Mutations in a minibinder against a Microbacteriaceae GAF domain protein

A loop phenylalanine, flanked in sequence by a second phenylalanine and an aspartate, was the most distinctive residue of the site studied here. The target was a GAF domain-containing protein from Microbacteriaceae, and the starting design was a 67-residue helical minibinder. All structures and effects on binding came from a structure prediction model and are plausible estimates, not measurements.

Target sequence: MTTIPYATLADASDDALRRLPLILFTVTVHLPGDTEVERVYSTHPEIYPVGGRKKLDPSQSSPIWNEQVVVGQRGYVGSDRAAVREFFFDWATIESLGCDSIINTPVVVEGKTIGTINFLGAQYALTEADLPVALEITEAATSAIERAWRQAG

Starting binder sequence: DDDDDDDDDDAFLSREERYERRMIRAIFRVARLIIKQEEKRNGRPLTDEEILEIVRQVVLQYEYWFI

Predicted complex (target, then binder):
């Protein structure tokens, strides 16, 4: 299937908000060396600001999530508060926006995971049934995210 | 500070310092949101101790942001 790419991350975000029951949409990219990440897009920059760099710290995330999303290049779906709290240490901030469900999709360029798109909504708003649409949006967003990824390094 | 114009031009600050200021503002915005939500849920103002605990939680979690 040929997907027409979004011109910008804002276009990807706008389409995601129309097609999924989202409250929050963010994009993070892995910096050179794959030991740091940078947030390059946020629908709520006053809460999740764009920019800056943070080391990936295995003690702050589940190896299970990393093996599924980053290494295995598969989407993750957490549909309730408990699932979000299991893997996401910033759950109080997530909950402050009314979010209690999440989809993470890997952004893959030439076999390499370069980042993730993070889709968040209210409890049970995002489910496994939404993963195909989230993956379609991710595919269409990949070229815009790749450009941001190259500029972040 | 506060709910003033967030588009301040801080020409003397590095990019990292400007990001840190945005993060500090974000922490306080999140804390205010949580406080407001808790006051609505509880039907009363929060105590100073309750407010401080919320701020501590938000600060700690921003050190470990994931999304």
């Amino acid at each position: 299937m040929t997907t027409i790419p979004y011109a910008t991350l804002a276009d990807a975000s706008d389409d995601a908000l129309r097609r999924l029951p989202l409250i929050l949409f963010t994009v993070t990219v892995h910096l050179p060396g794959d030991t740091e990440v940078e947030r390059v897009y946020s629908t709520h920059p006053e809460i999740y600001p764009v920019g800056g760099r943070k080391k990936l710290d295995p003690s702050q995330s589940s190896p299970i999530w990393n093996e599924q999303v980053v290494v295995g290049q598969r989407g993750y779906v957490g549909s309730d508060r408990a699932a979000v709290r299991e893997f996401f240490f910033d759950w109080a901030t997530i909950e402050s926006l009314g979010c209690d469900s999440i989809i993470n999709t890997p952004v893959v360029v030439e076999g390499k995971t370069i980042g993730t798109i993070n889709f968040l909504g209210a409890q049970y708003a995002l489910t496994e049934a939404d993963l195909p649409v989230a993956l379609e949006i991710t595919e269409a967003a990949t070229s815009a995210i790749e450009r941001a990824w190259r500029q972040a390094g | 500070d506060d709910d003033d114009d967030d588009d301040d031009d801080d020409a003397f600050l590095s990019r990292e310092e400007r990001y840190e200021r945005r993060m500090i503002r974000a922490i306080f915005r999140v804390a205010r949101l949580i406080i407001k939500q808790e006051e609505k849920r509880n039907g009363r103002p929060l105590t100073d101790e309750e407010i401080l605990e919320i701020v501590r939680q938000v600060v700690l979690q921003y050190e470990y942001w994931f999304i």

Binder helix 2 lay along the target loop from Glu46 to Gly52 and extended to target Ser96. Helix 3 met that phenylalanine, target Phe89, while the binder's C-terminal tail reached the target's strands. Each mutant was compared with the parent sequence, meaning the best design up to that point. All mutations were in the binder.

The first mutant was Gln57→Arg/Tyr62→Leu/Tyr64→Phe, in helix 3. Gln57 had rested on target Trp91, Tyr62 had touched target Thr93 and hydrogen-bonded to the Ile47 backbone, and Tyr64 had lain against target Gln60 and Phe89. The mutant was predicted to bind far worse. It could not be placed reliably on the target, leaving no contacts to show which mutation was responsible.

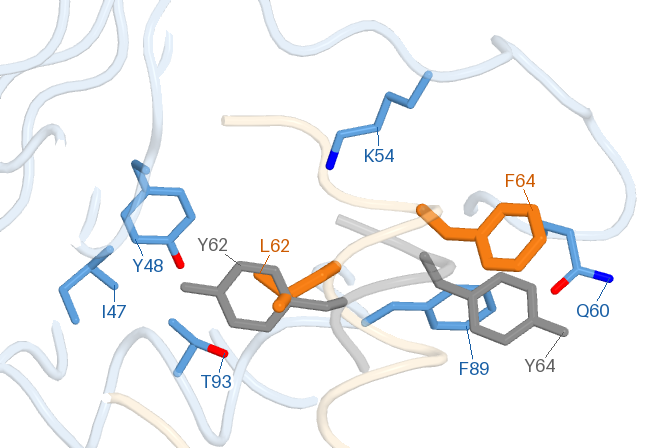
Tyr64→Phe and Tyr62→Leu near target Ile47, Gln60, Phe89 and Thr93, with old side chains gray, new ones orange and target residues blue. The close-ups each come from a single predicted structure, whose polar contacts are dashed; the text follows the consensus of the predictions, so the two can differ.

In Arg22→Tyr/Gln37→Arg/Tyr62→Phe, each original residue had hydrogen-bonded to the target backbone, at Val50, Ser96 and Ile47 respectively. This mutant scored far below the parent sequence. Its position on the target was uncertain, so the cost of disturbing those bonds could not be separated from that of changing side-chain shape.

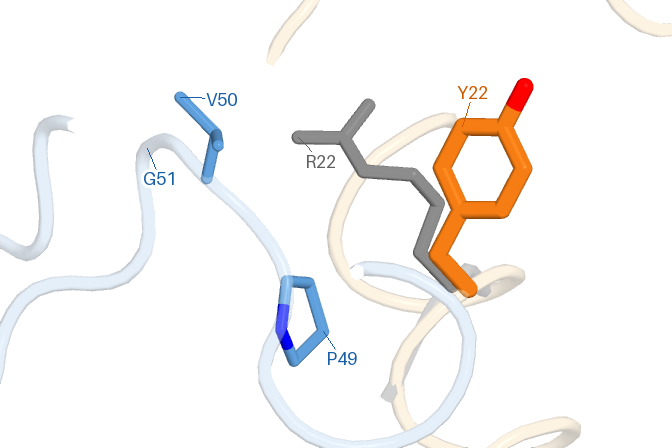
Arg22→Tyr beside target Pro49, Val50 and Gly51.

Gln61→Trp/Glu63→Trp/Trp65→Asn replaced a glutamine nestled against target Phe89 through Ala92, a glutamate whose backbone bonded to target Lys54, and a tryptophan covering target Val37, Arg39 and Lys54. The combination was predicted to impair binding severely, and no dependable complex emerged. Tryptophan may have been too bulky for position 61, although that mutation was not tested alone.

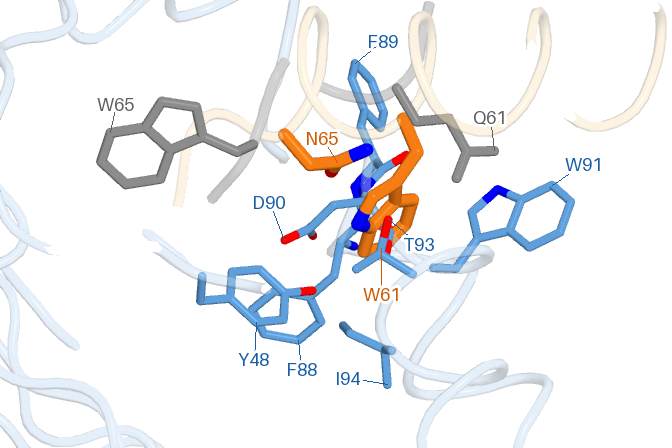
Gln61→Trp and Trp65→Asn, laid onto the parent's pose, near target Tyr48, Phe89, Asp90 and Trp91.

Leu33→Ile/Trp65→Ser/Phe66→Ile altered the same tryptophan, a leucine that only grazed the target around Ser96, and a phenylalanine lying on target Ser61, Trp65 and Phe88. It was predicted to bind better and became the parent sequence. Ser65 hydrogen-bonded to target Arg39 and Asp90, Ile66 kept the aromatic partners and added a backbone bond to target Thr28, and Ile33 settled on target Ser96, though helix 2 lost some other contacts. A small hydroxyl plausibly suited the space between the opposite charges, but the gain could not be assigned to one mutation.

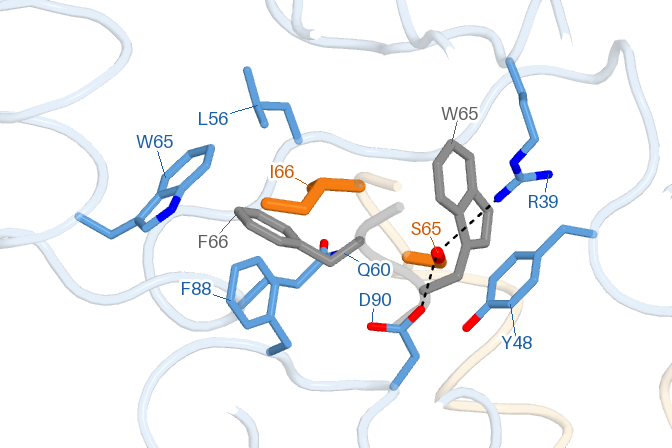
Phe66→Ile and Trp65→Ser among target Arg39, Trp65, Phe88 and Asp90.

Next came Arg15→Leu/Gln61→Met/Ile66→Ala. Arg15 had formed a salt bridge with target Glu38, Gln61 had hydrogen-bonded to target Thr93, and Ile66 had leaned on target Trp65 and Phe88. The mutant scored far below the parent sequence. Leu15 had no lasting partner, Met61 packed without hydrogen bonds, and Ala66 no longer reached the rings. Losses of both polar pairing and hydrophobic bulk probably contributed.

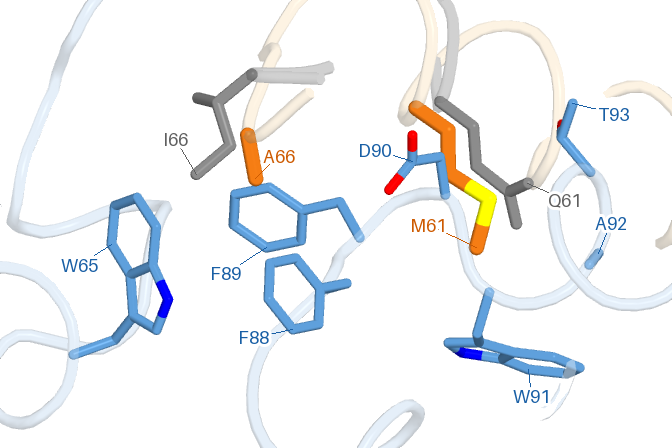
Gln61→Met and Ile66→Ala with target Trp65, Phe88, Phe89 and Thr93.

Asp2→Phe/Tyr62→Met/Tyr64→Phe changed an aspartate with no stable target contact, the tyrosine on target Ile47 and Thr93, and the tyrosine on target Lys55, Asp57, Gln60 and Phe89. These mutations were predicted to improve binding greatly and were all carried forward. Met62 lay between target Tyr48 and Thr93, Phe64 kept its neighbors except Lys55, and Phe2 remained unengaged. Binder Gln61 exchanged its bond to the target Thr93 backbone for one to the Phe89 backbone. Flexible methionine may have fitted position 62 better than tyrosine, leucine or phenylalanine, though accompanying mutations clouded each comparison. The hydrogen bond of Tyr62 was evidently dispensable here.

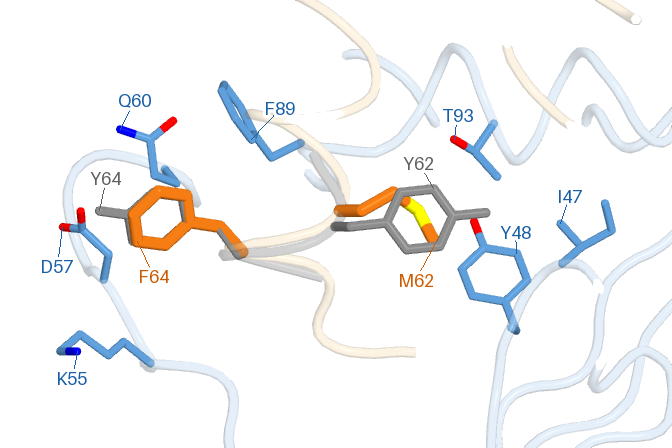
Tyr64→Phe and Tyr62→Met against target Tyr48, Gln60, Phe89 and Thr93.

In Arg29→Ser/Glu63→Asn/Ile67→Val, the arginine had covered target Glu46 and Ile47, and the glutamate had only brushed target Lys54. The terminal isoleucine had filled a pocket lined by target Tyr48, Phe88, Ile94, Asn118 and Leu120. Predicted binding was far worse. Ser29 scarcely reached its loop, Asn63 stayed marginal, and Val67 retained only Tyr48 of the pocket lining. Shortening side chains in separate parts of the interface may have loosened the whole.

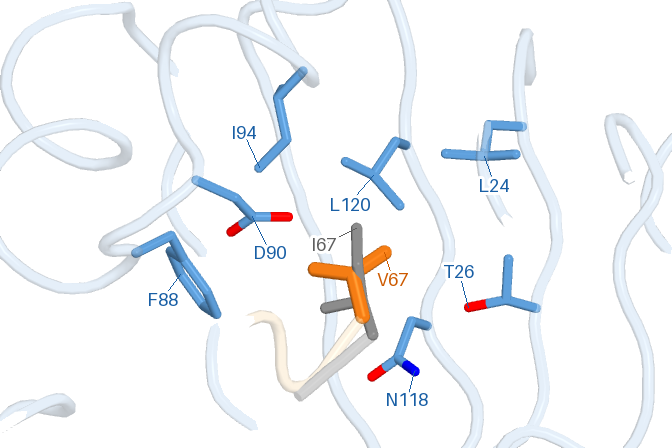
Ile67→Val among target Phe88, Ile94, Asn118 and Leu120.

Val30→Ala/Leu60→Tyr/Ile67→Val combined the same pocket mutation with changes to a valine on target Ile47 and Thr93 and a leucine on target Phe89. It scored about level with the parent sequence, which was retained. Ala30 kept only target Ile47, Tyr60 stayed on Phe89, and Val67 again gave up most of the pocket. Valine at position 67 was therefore unlikely to explain the preceding drop alone, unless another mutation compensated here.

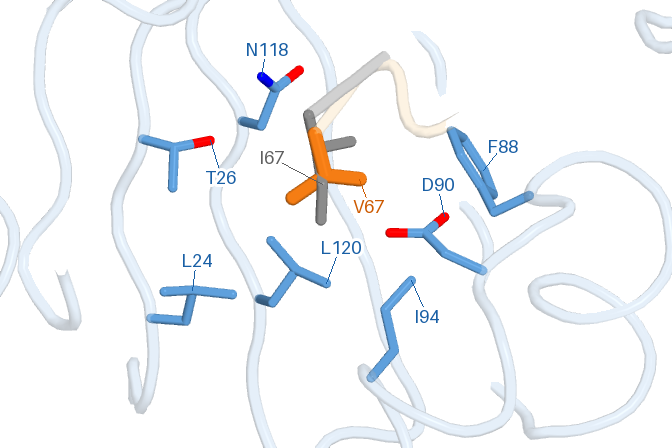
Ile67→Val with target Thr26, Phe88, Ile94 and Leu120.

Ala26→Tyr/Gln61→Val/Phe64→Ala affected an alanine close against target Ile47 and Pro49, the glutamine bonded to the target backbone at Phe89 and Ala92, and the ring on target Asp57, Gln60 and Phe89. The mutant was predicted to bind far worse and had no credible docked arrangement. Crowding at position 26, lost hydrogen bonds at 61 and lost packing at 64 were all possible causes.

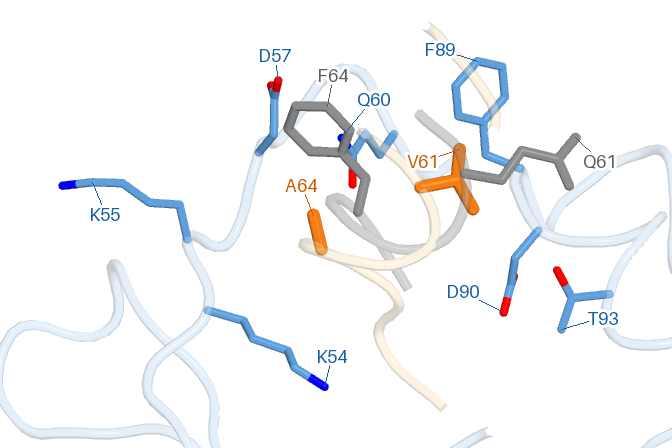
Gln61→Val and Phe64→Ala near target Asp57, Gln60, Phe89 and Asp90.

Tyr19→His/Met23→Arg/Ile33→Val lay within helix 2. Tyr19 had spanned target Pro49 through Gly52 and hydrogen-bonded to Lys54, while Met23 had touched target Pro49 and Ile33 target Ser96. This set scored far below the parent sequence. His19 reached only target Gly51 and Gly52, Arg23 found no steady partner, and Val33 remained on Ser96. Glycines leave backbone exposed for a broad ring to cover, which histidine probably did less well, and target Lys54 may have repelled the arginine.

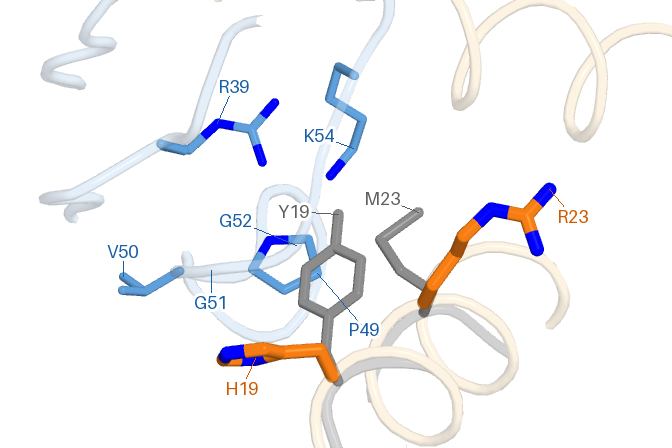
Tyr19→His and Met23→Arg beside target Pro49 through Gly52 and Lys54.

Arg15→Gln/Tyr19→Gln/Gln61→Arg replaced that loop-spanning tyrosine along with residues bonded to the target backbone, Arg15 at Gly153 and Gln61 at Phe89 and Ala92. It was predicted to impair binding heavily. Gln15 lost steady contact, Gln19 met only the target glycines, and Arg61 packed without the former hydrogen bonds. A new bond from Gln19 to the target Gly52 backbone apparently could not offset these losses.

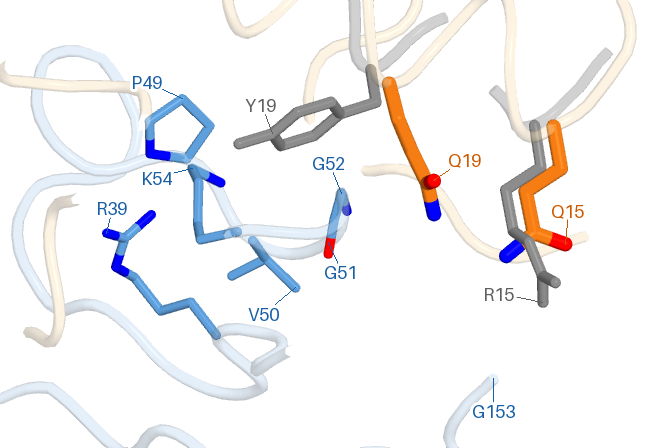
Tyr19→Gln and Arg15→Gln with target Pro49 through Gly52 and Gly153.

In Tyr19→Leu/Gln37→Tyr/Ser65→Glu, the tyrosine changed together with a glutamine bonded to the target Ser96 backbone and the serine bridging target Arg39 and Asp90. The mutant was predicted to bind far worse. Glu65 gained salt bridges to target Arg39 and Lys54, and Tyr37 bonded to target Glu95. However, Glu65 also sat near the negative target Asp90, and Leu19 covered only the glycines. Repulsion and reduced loop coverage may have outweighed the added bonds.

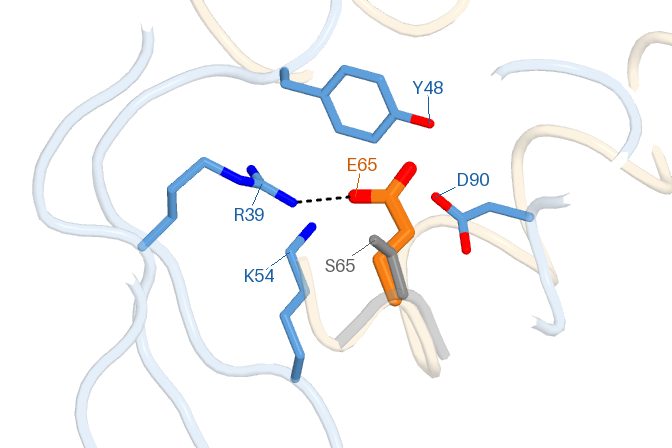
Ser65→Glu among target Arg39, Tyr48, Lys54 and Asp90.

Val30→Arg/Leu60→Ile/Glu63→Tyr involved the valine between target Ile47 and Thr93, the leucine on target Phe89 and the glutamate skimming target Lys54. It scored far below the parent sequence, with no trustworthy placement. A long, charged arginine probably fitted poorly where valine and alanine had been accommodated, although the other mutations could have contributed.

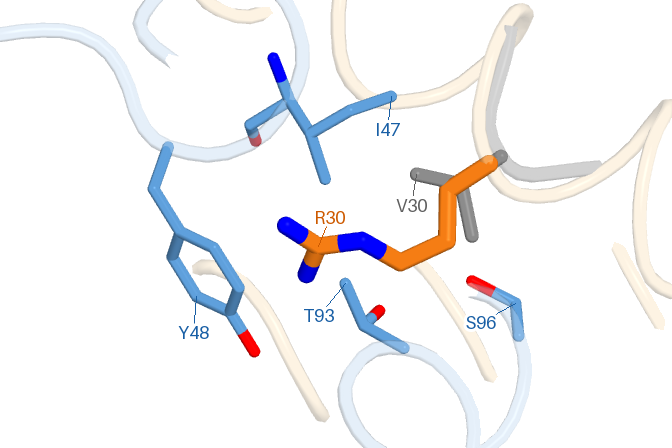
Val30→Arg, laid onto the parent's pose, near target Ile47, Tyr48, Thr93 and Ser96.

Tyr19→Arg/Gln57→Glu/Glu63→Ala exchanged the tyrosine on target Pro49 through Gly52, a glutamine resting on target Ala92, and the same peripheral glutamate. The prediction was for much worse binding. Arg19 touched only target Gly51, Glu57 disengaged, and Ala63 remained marginal. Like every other replacement for Tyr19, arginine lost target Pro49 and Val50, suggesting that the full ring mattered.

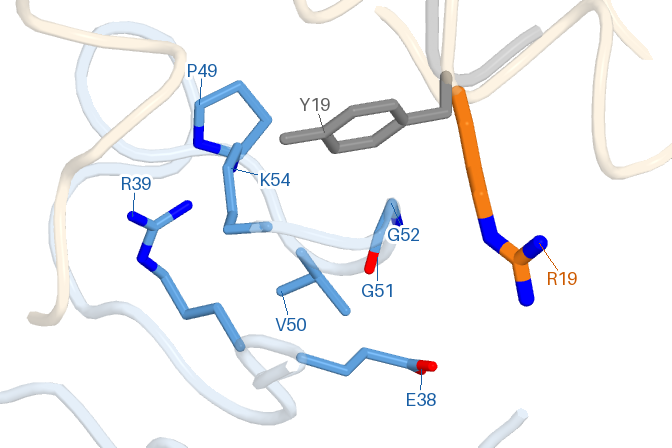
Tyr19→Arg near target Arg39, Pro49 through Gly52 and Lys54.

For Arg29→Thr/Val58→Leu/Ile67→Gln, the original residues had respectively lain on target Glu46 and Ile47, grazed target Thr93, and occupied the pocket at target Phe88. The mutant scored below the parent sequence. Thr29 and Leu58 made only glancing contact. Gln67 hydrogen-bonded to target Asn104 but lost Phe88 and Asn118, and binder Met62 lost its packing. The new bond may not have repaid the burial of an amide in a mostly hydrophobic pocket.

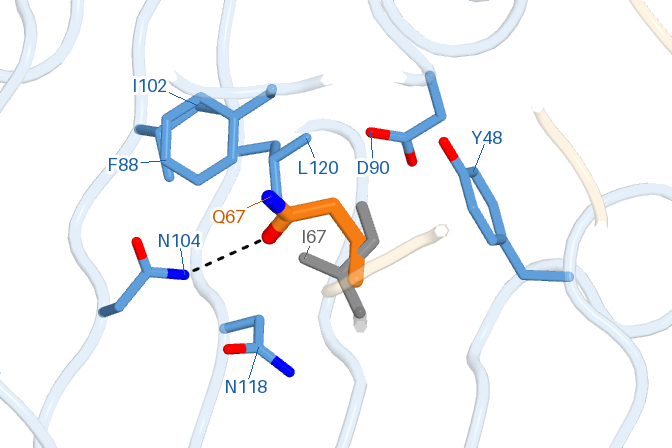
Ile67→Gln among target Tyr48, Phe88, Asn104 and Leu120.

Met23→Glu/Leu60→Tyr/Glu63→Gln changed the methionine on target Pro49, the leucine on target Phe89 and the glutamate at the edge of target Lys54. This mutant was predicted to bind better and was kept. Glu23 formed a salt bridge with target Lys54, Tyr60 lay on Phe89, and Gln63 stayed peripheral. Charge pairing was a likely contributor, consistent with the poor result of the Arg23 mutant, but it was not isolated from the other mutations.

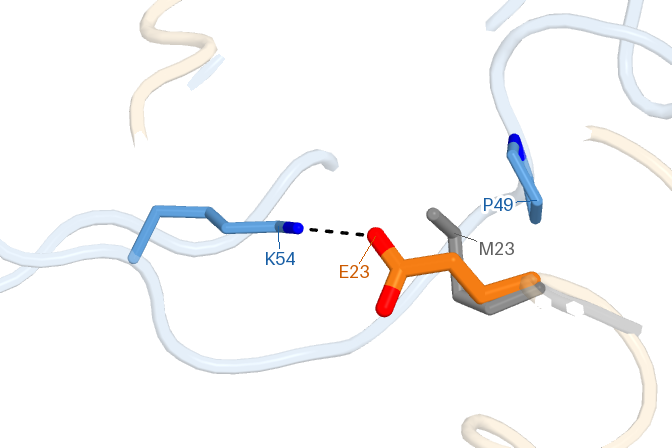
Met23→Glu beside target Pro49 and Lys54.

That mutant was the best design overall, with a confidently modelled interface, and was predicted to bind far better than the start. It carried Asp2→Phe/Met23→Glu/Leu33→Ile/Leu60→Tyr/Tyr62→Met/Glu63→Gln/Tyr64→Phe/Trp65→Ser/Phe66→Ile.

Final binder sequence: DFDDDDDDDDAFLSREERYERREIRAIFRVARIIIKQEEKRNGRPLTDEEILEIVRQVVYQMQFSII

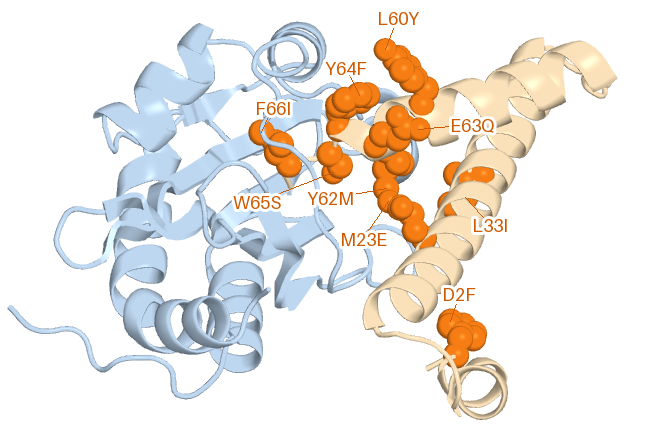
The final complex, with the target pale blue, the binder pale orange and side chains that differ from the start as orange spheres.

Because mutations came in groups, the target's preferences at single positions remained inferences. On binder helix 2, the predictions favored tyrosine at 19 across target Pro49 through Gly52, an acid at 23 facing target Lys54, and small nonpolar residues at 26 and 30, with a long arginine at 29, around target Ile47. On helix 3, they favored glutamine at 61 to bond with the target backbone, flexible methionine at 62 between target Tyr48 and Thr93, and aromatic rings at 60 and 64 around target Phe89. In the tail, they favored a small hydroxyl at 65 between target Arg39 and Asp90, and branched hydrophobic residues at 66 and 67 near target Phe88, with isoleucine filling the pocket more fully than valine. They disfavored designs that replaced Tyr19 or Gln61, shortened Arg29, put bulk at 26 or 30, placed like charges beside target Lys54 or Asp90, or buried a polar side chain at 67.